Client: Which surface of the target does this minibinder cover?

Consultant: It lies along an exposed strand of a DUF2283 domain-containing protein from Halobacteria and spreads over the neighbouring loops and helical residues.

Client: Here is the target, possibly one domain of the full protein: MATVTYDAPEGVETVEVDAEKISDSGRVHGVRVQRSGGRYLHLPYSRLYSIETTEQEGKVDYSGP

And here is the 88-residue starting binder: SNERIYIVKVLLRDKATGRLILFAPRLVLSPRGRLRIFVPEIGGEKEVGVFNVPIEPSAEEIKRAVKAALEREYPKHEVEVEGVERVN

Computed backbone of the complex, before any changes:
């Protein structure tokens, strides 16, 4: 389980997702978060506060372009 | 302005629990070699370090400065700097 905290139009939001659902965006310089229902959230690094997780949750792919 | 802006990918590992925090500090490098390091905070950002560096620093020189600043700011965590990318 990873907790993603970020800036959204309505204020600061926090979402919890499995860590393997977080990867480089491919669209923006930032991350992609796969949410429930197959929806994707693309977060530029300028909107990202933190991703909190444990080593047991698997590796977040932070190595992109 | 003539400032160069970087995003740095950082991993913090809690020394006691192993809990991980991943985030992306923002760096501002002046043309005269003054590197300012900012971490995100709710409501803005916090300046956590200022270093004199060469005017054309290597990625390694940048990573070393960021690691030093973050070790001071987060003494209960191990700091890994995973990447540096210029964004302007």
């Amino acid at each position: 389980m990873a907790t993603v905290t970020y800036d959204a139009p309505e204020g600061v939001e926090t979402v919890e997702v499995d860590a393997e659902k977080i990867s480089d965006s491919g669209r923006v310089h930032g991350v992609r978060v796969q949410r429930s229902g197959g929806r994707y959230l693309h977060l530029p690094y300028s909107r990202l506060y933190s991703i909190e997780t444990t080593e047991q949750e698997g590796k977040v792919d932070y190595s992109g372009p | 302005s003539n400032e160069r802006i970087y995003i740095v990918k950082v991993l913090l590992r809690d020394k006691a629990t192993g809990r991980l925090i991943l985030f992306a500090p923002r760096l501002v490098l002046s043309p005269r070699g003054r590197l300012r390091i900012f971490v995100p905070e709710i409501g803005g950002e916090k300046e956590v370090g200022v270093f004199n560096v060469p005017i054309e620093p290597s990625a390694e020189e940048i990573k070393r400065a960021v690691k030093a600043a973050l070790e001071r700011e987060y003494p209960k965590h191990e700091v890994e700097v995973e990447g540096v990318e210029r964004v302007n």

How do they fit together?

Consultant: The binder's second strand pairs with the target, Leu20 and Leu22 making backbone hydrogen bonds to target Thr53 and Ile51. Nearby binder side chains cover target His29, Tyr45, Tyr49 and Tyr62. All structures and binding changes here are computed, not measured. Each trial is compared with the reference, meaning the best design so far.

Client: Trial 1 is F23L, in the binder's second strand. What happens?

Consultant: Predicted binding is much weaker. Binder Phe23 only grazes target Tyr49 and Ser50, yet with leucine the binder cannot be placed reliably. The ring may support the pairing strand, but its target contacts don't explain so large a loss.

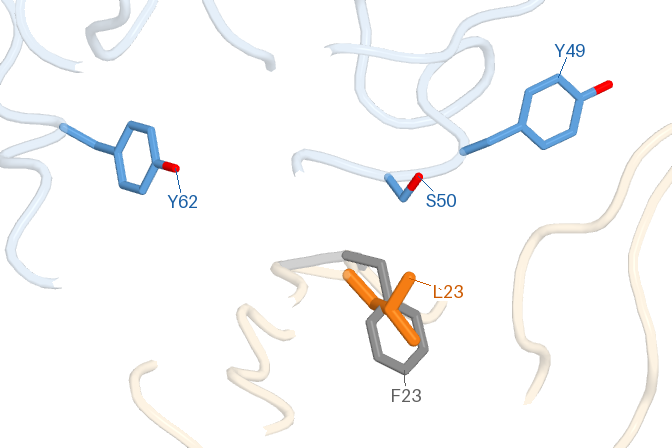
F23L is shown with the old side chain in gray, the new one in orange, and target Tyr49, Ser50 and Tyr62 in blue. Each close-up shows one of several predicted models, with close polar atoms joined by dashes; some don't hold up in repeat predictions, and the text doesn't count them.

Client: What about trial 2, K9R, in the first strand?

Consultant: Predicted affinity rises, and this becomes the reference. Like the lysine, binder Arg9 rests against target Tyr45 and Tyr62, although a hydrogen bond to the Tyr62 backbone goes. Its flat guanidinium group may suit those aromatic rings better.

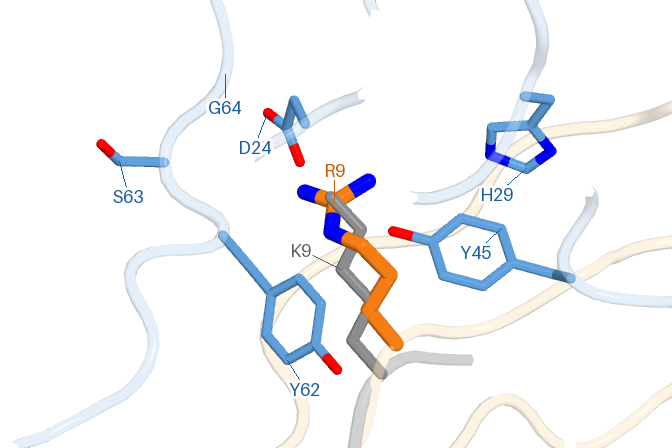
K9R is shown with target Asp24, His29, Tyr45 and Tyr62.

Client: Trial 3 puts E41I in a binder loop. How does it fare?

Consultant: It underperforms in silico, so Glu41 stays. Either side chain just brushes target Tyr49, and binder Arg19 even gains a salt bridge to target Glu52. The contacts leave the loss unexplained; perhaps isoleucine finds too little to bury itself against.

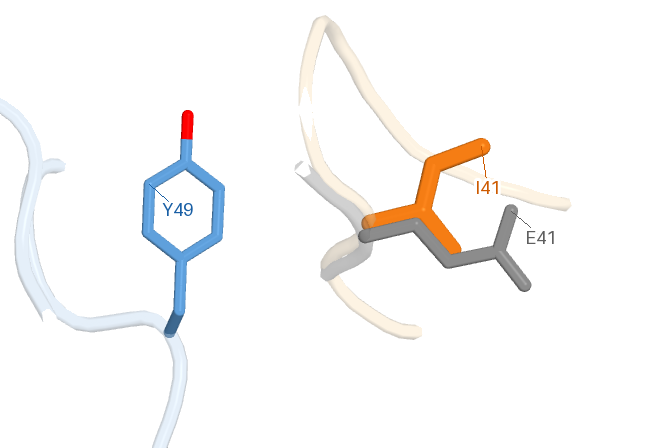
E41I is shown beside target Tyr49.

Client: Trial 4 combines L11R, L22Y, F38Y and G83F. What is the result?

Consultant: The predicted effect is positive, and all four mutations carry forward. Binder Tyr22 keeps leucine's backbone pairing and its contacts with target Val60 and Tyr62, while adding packing against Ile51 and a hydrogen bond to the Val60 backbone. In the first strand, binder Arg11 comes near target Lys59, which is also positive. Binder Phe83, in the sixth strand, skims target Tyr45, and Tyr38, in the fourth, stays off the interface. Elsewhere, binder Ile21 and Val87 settle against target Glu52 and His29, respectively. Tyr22 is a plausible contributor, but no mutation is tested alone.

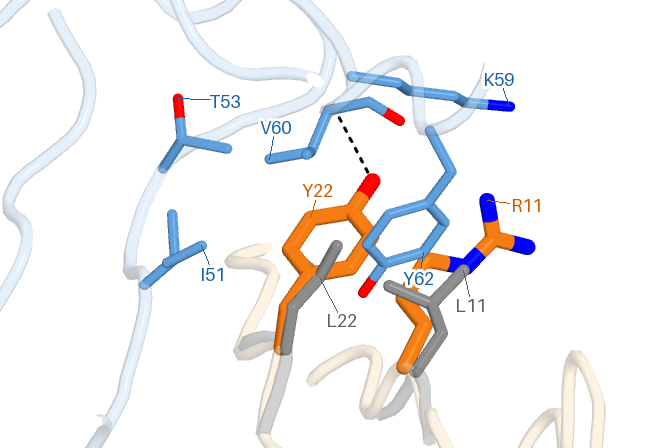
L22Y and L11R are shown with target Ile51, Lys59, Val60 and Tyr62.

Client: And trial 5, E82Q, in the sixth strand?

Consultant: Predicted binding is essentially unchanged, and the reference stands. Both glutamate and glutamine make only glancing contact with target Tyr62, so removing the charge alone seems to offer little.

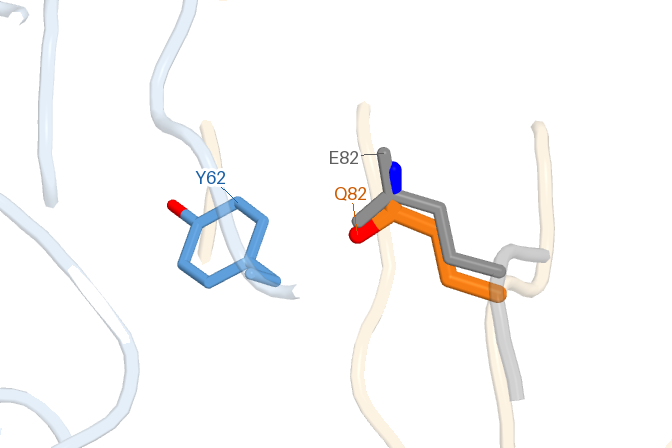
E82Q is shown beside target Tyr62.

Client: Trial 6 tries E82L at the same position. What follows?

Consultant: Predicted affinity rises sharply, making this the reference. Binder Leu82 sits against target Tyr62, which glutamate hardly reaches. Binder Arg11 also gains packing with target Lys59, and the backbone of binder Phe23 hydrogen-bonds to Tyr62. Since glutamine makes no difference, the likely benefit is a nonpolar surface against the ring.

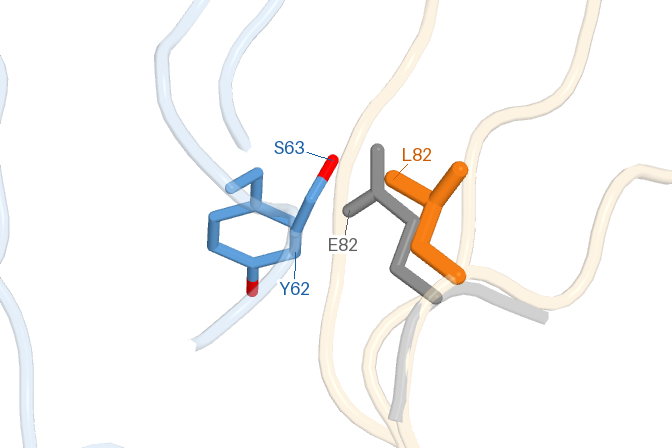
E82L is shown with target Tyr62 and Ser63.

Client: How does trial 7, Y22W, compare?

Consultant: It underperforms in silico by a wide margin, and Tyr22 stays. Tryptophan retains the strand pairing and touches target Ile51 and Tyr62, but loses both the packing and the hydrogen bond with Val60. Binder Arg11 and Arg13 also part from target Lys59. The larger ring, lacking a hydroxyl, probably fits this target loop poorly.

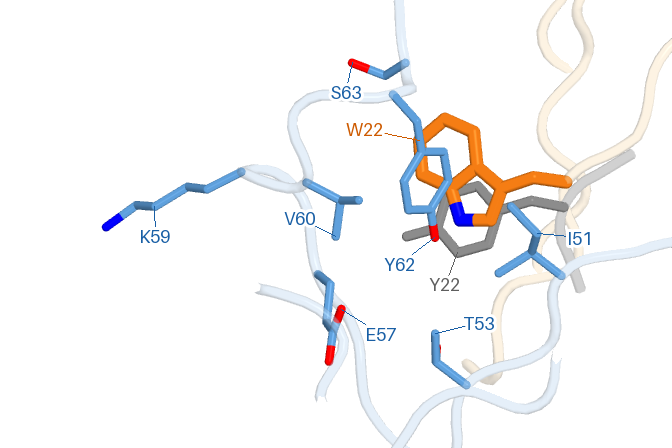
Y22W is shown with target Ile51, Lys59, Val60 and Tyr62.

Client: Trial 8 is F23A. What does that do?

Consultant: Predicted binding is far weaker, so Phe23 is kept. Alanine preserves the backbone hydrogen bond to target Tyr62, but binder Arg11 loses its packing with target Lys59, as does binder Leu20 with target Thr53. Together with F23L, this suggests that the phenyl ring helps hold other interface residues in place.

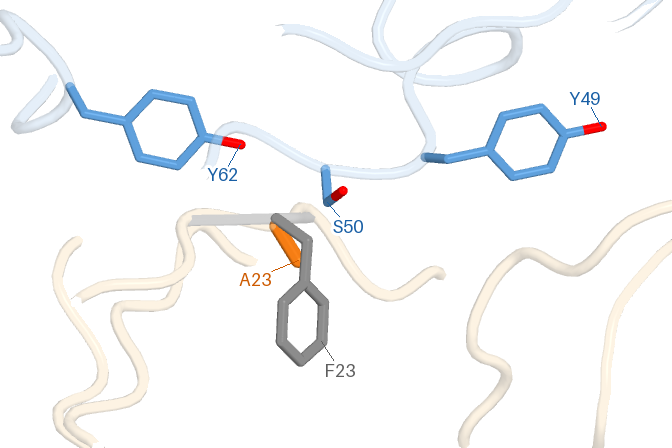
F23A is shown with target Tyr49, Ser50 and Tyr62.

Client: What about L20F, in the second strand, for trial 9?

Consultant: Predicted affinity falls steeply, and the mutation is dropped. In the reference, binder Leu20 nestles against target Thr53, Thr54 and Glu55. Phenylalanine keeps the backbone pairing but loses Thr54, and binder Arg13 shifts away from target Lys59. A rigid, flat ring may match this spot less well than branched leucine.

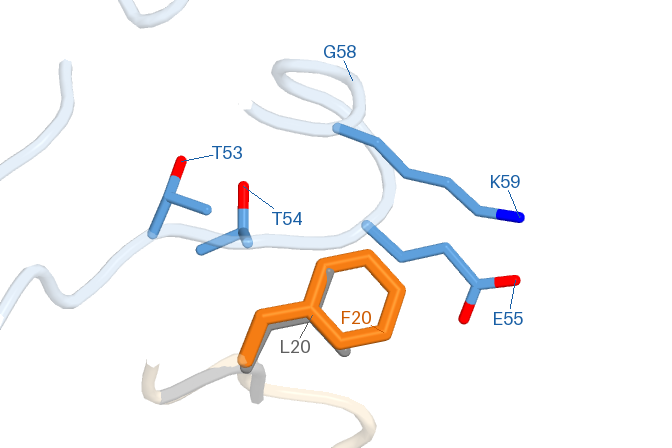
L20F is shown with target Thr53, Thr54 and Glu55.

Client: Trial 10 is R11H. How does it turn out?

Consultant: The predicted effect is strongly negative, so Arg11 remains. Histidine still touches target Lys59 and removes the pairing of positive charges. However, the binder loses a salt bridge that Arg9 makes to target Asp24 in the reference, along with Leu20's contact with target Thr54 and Phe23's bond to target Tyr62. Arginine may sustain an arrangement worth more than any repulsion costs.

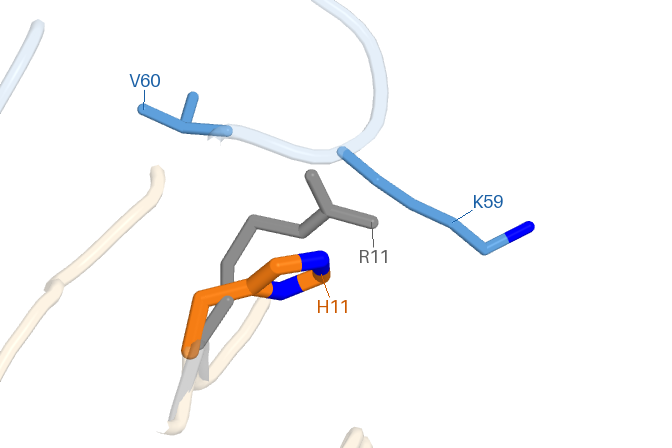
R11H is shown with target Lys59 and Val60.

Client: Trial 11 brings R9Y, L20Q, P40L and F83Y together. What happens?

Consultant: Predicted binding is much weaker, and none is kept. Binder Tyr9 still lies against target Tyr45 and Tyr62, but lacks arginine's salt bridge to Asp24 and hydrogen bond to Tyr45. Binder Gln20 keeps the backbone pairing but trades leucine's packing for contact with target Gly58. Binder Leu40, in the fourth strand, meets target Tyr49 as proline does. Binder Phe83 covers target Ser63, Gly64 and Pro65 in the reference, whereas tyrosine shifts toward Tyr45 and Tyr62. The blame cannot be assigned to any one mutation.

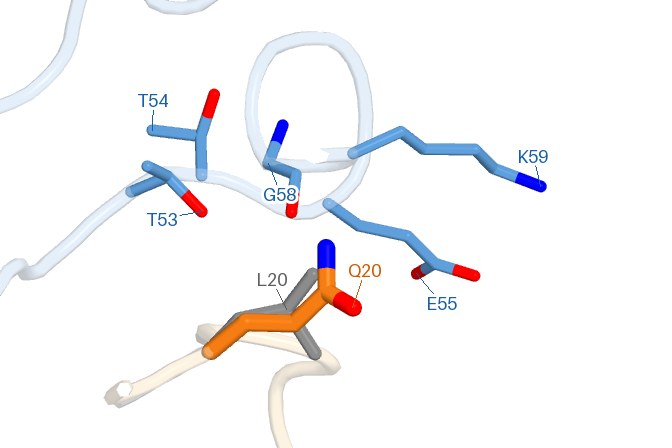
L20Q is shown with target Thr53, Thr54, Glu55 and Gly58.

Client: And L20H by itself, in trial 12?

Consultant: Predicted affinity falls a long way, leaving the reference as it is. The backbone bond to target Thr53 survives, but the packing against Thr53, Thr54 and Glu55 disappears. Strand pairing alone appears insufficient here, and leucine's shape and nonpolar character probably both matter.

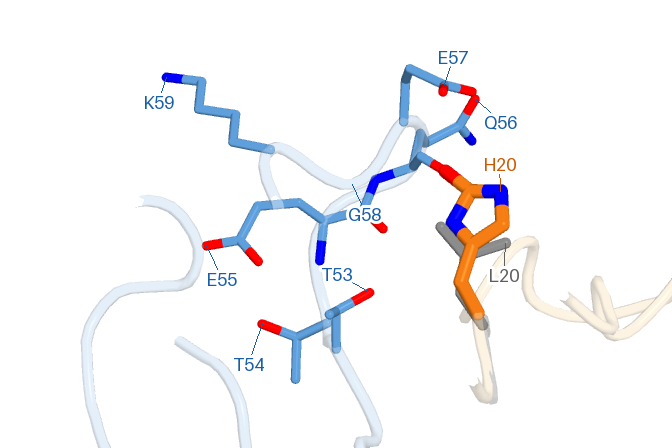
L20H is shown with the target stretch from Thr53 to Lys59.

Client: Trial 13 has F23P, P40M, F83V and E85L. What is the outcome?

Consultant: It underperforms heavily in silico and is set aside. No dependable bound arrangement emerges, so the new contacts are unknown. Proline could distort the binder's pairing strand, and leucine cannot reproduce the side-chain hydrogen bond from binder Glu85 to target His29. The other mutations alter residues facing target Tyr49 and the loop around Gly64, and could also contribute.

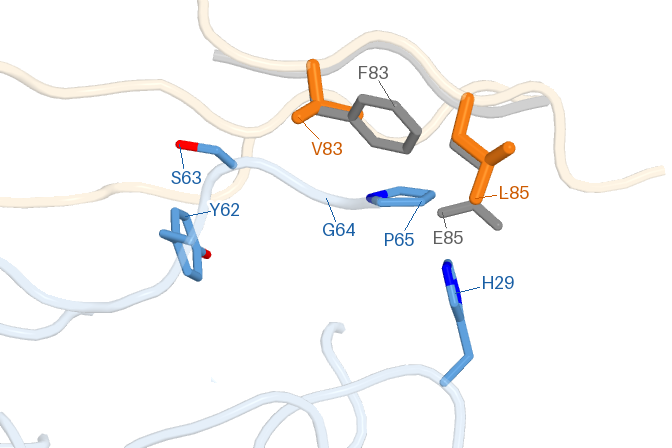
F83V and E85L are shown on the variant laid onto the earlier design's pose, with target His29 and Tyr62 through Pro65.

Client: What comes of R32D, I37V, P40R and F83K in trial 14?

Consultant: Predicted affinity holds about level, so the reference is retained. Binder Arg40 keeps contact with target Tyr49 and adds a salt bridge to Asp7 and a hydrogen bond to the Ser46 backbone. Binder Lys83 bonds to the backbone of target Pro65 but covers less of that loop. Binder positions 32 and 37 stay clear of the target. Meanwhile, binder Arg9 exchanges target Asp24 for the Gly64 backbone, and binder Leu20 and Val87 lose some packing. Gains and losses may cancel.

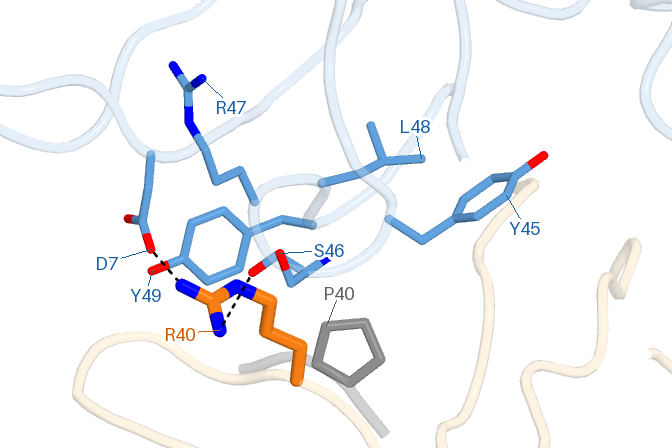
P40R is shown with target Asp7, Ser46 and Tyr49.

Client: Trial 15 combines I7S, R19K, A24P and L82V. How does it do?

Consultant: The predicted effect is large and negative, and nothing carries forward. In the reference, binder Ile7 touches target His29 and Tyr45, Arg19 pairs with target Glu52, Ala24 meets target Tyr45, and Leu82 covers target Tyr62. The variant has no trustworthy placement to compare. Smaller side chains or proline's backbone restriction could be responsible, but their effects cannot be separated.

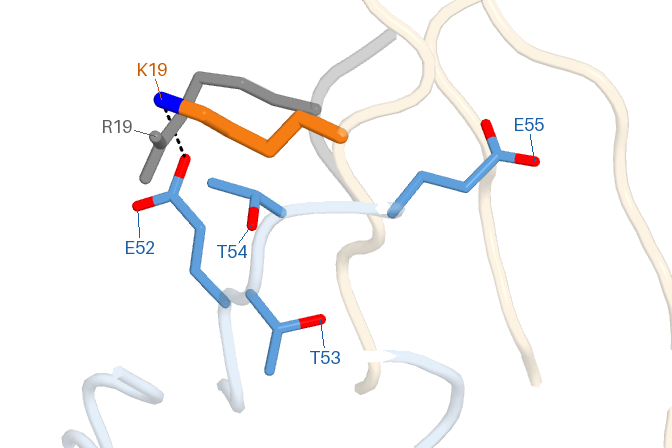
R19K is shown with target Glu52, Thr53, Thr54 and Glu55.

Client: Trial 16 is R13A, I21M, F23K and E41V. What do they do?

Consultant: Predicted binding is weaker, and the reference stays. Binder Ala13 gives up arginine's salt bridge to target Glu55, and binder Leu20 loses its packing. Binder Met21 adds contact with target Ser50, and Lys23 a hydrogen bond to the backbone of target Tyr49, which binder Val41 only brushes. The decline is milder than with leucine or alanine at position 23, perhaps because these additions partly compensate.

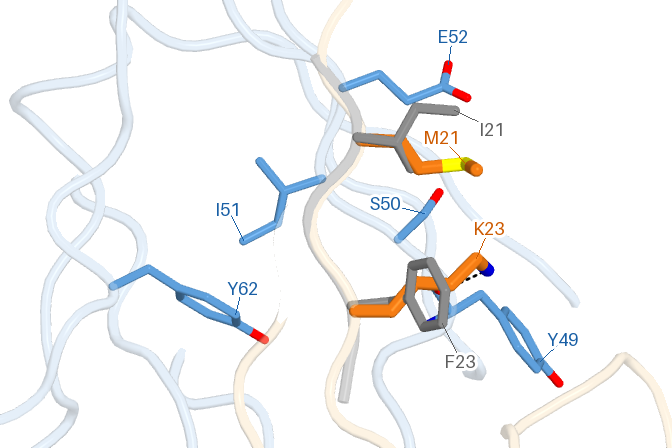
F23K and I21M are shown with target Tyr49, Ser50, Glu52 and Tyr62.

Client: Which design comes out best overall?

Consultant: The trial 6 design, carrying K9R, L11R, L22Y, F38Y, E82L and G83F. It far outperforms the start in silico, and its interface is predicted with confidence.

Its sequence is: SNERIYIVRVRLRDKATGRLIYFAPRLVLSPRGRLRIYVPEIGGEKEVGVFNVPIEPSAEEIKRAVKAALEREYPKHEVEVLFVERVN

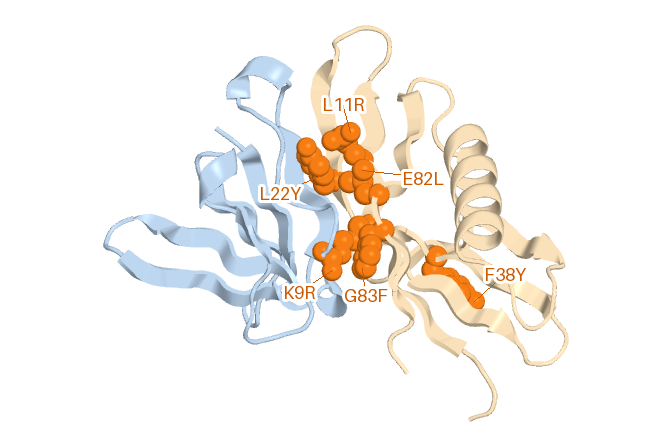
The whole final complex is shown with the target in pale blue, the binder in pale orange, and side chains that differ from the start as orange spheres.

Client: So what does this target want from a binder?

Consultant: The predictions favor a binder strand paired with target Ile51 and Thr53. It carries leucine at 20 for close packing, tyrosine at 22 to engage target Val60, and phenylalanine at 23, probably as structural support. Around target Tyr45 and Tyr62, they favor arginine at binder position 9 and, especially, nonpolar leucine at 82. Binder Arg11 is preferred to histidine despite the nearby positive charge.

At the edges, the best model has binder Arg13 and Arg19 pairing with target glutamates, Ile7 and Glu85 against target His29, and Pro40 and Ile42 against target Tyr49. Binder positions 40 and 83 accept positive side chains in one combination, without a net gain.

The predictions argue against phenylalanine or histidine at binder position 20, tryptophan at 22, leucine or alanine at 23, and isoleucine at 41. They also favor caution with residues like Phe23, whose importance exceeds what its target contacts suggest.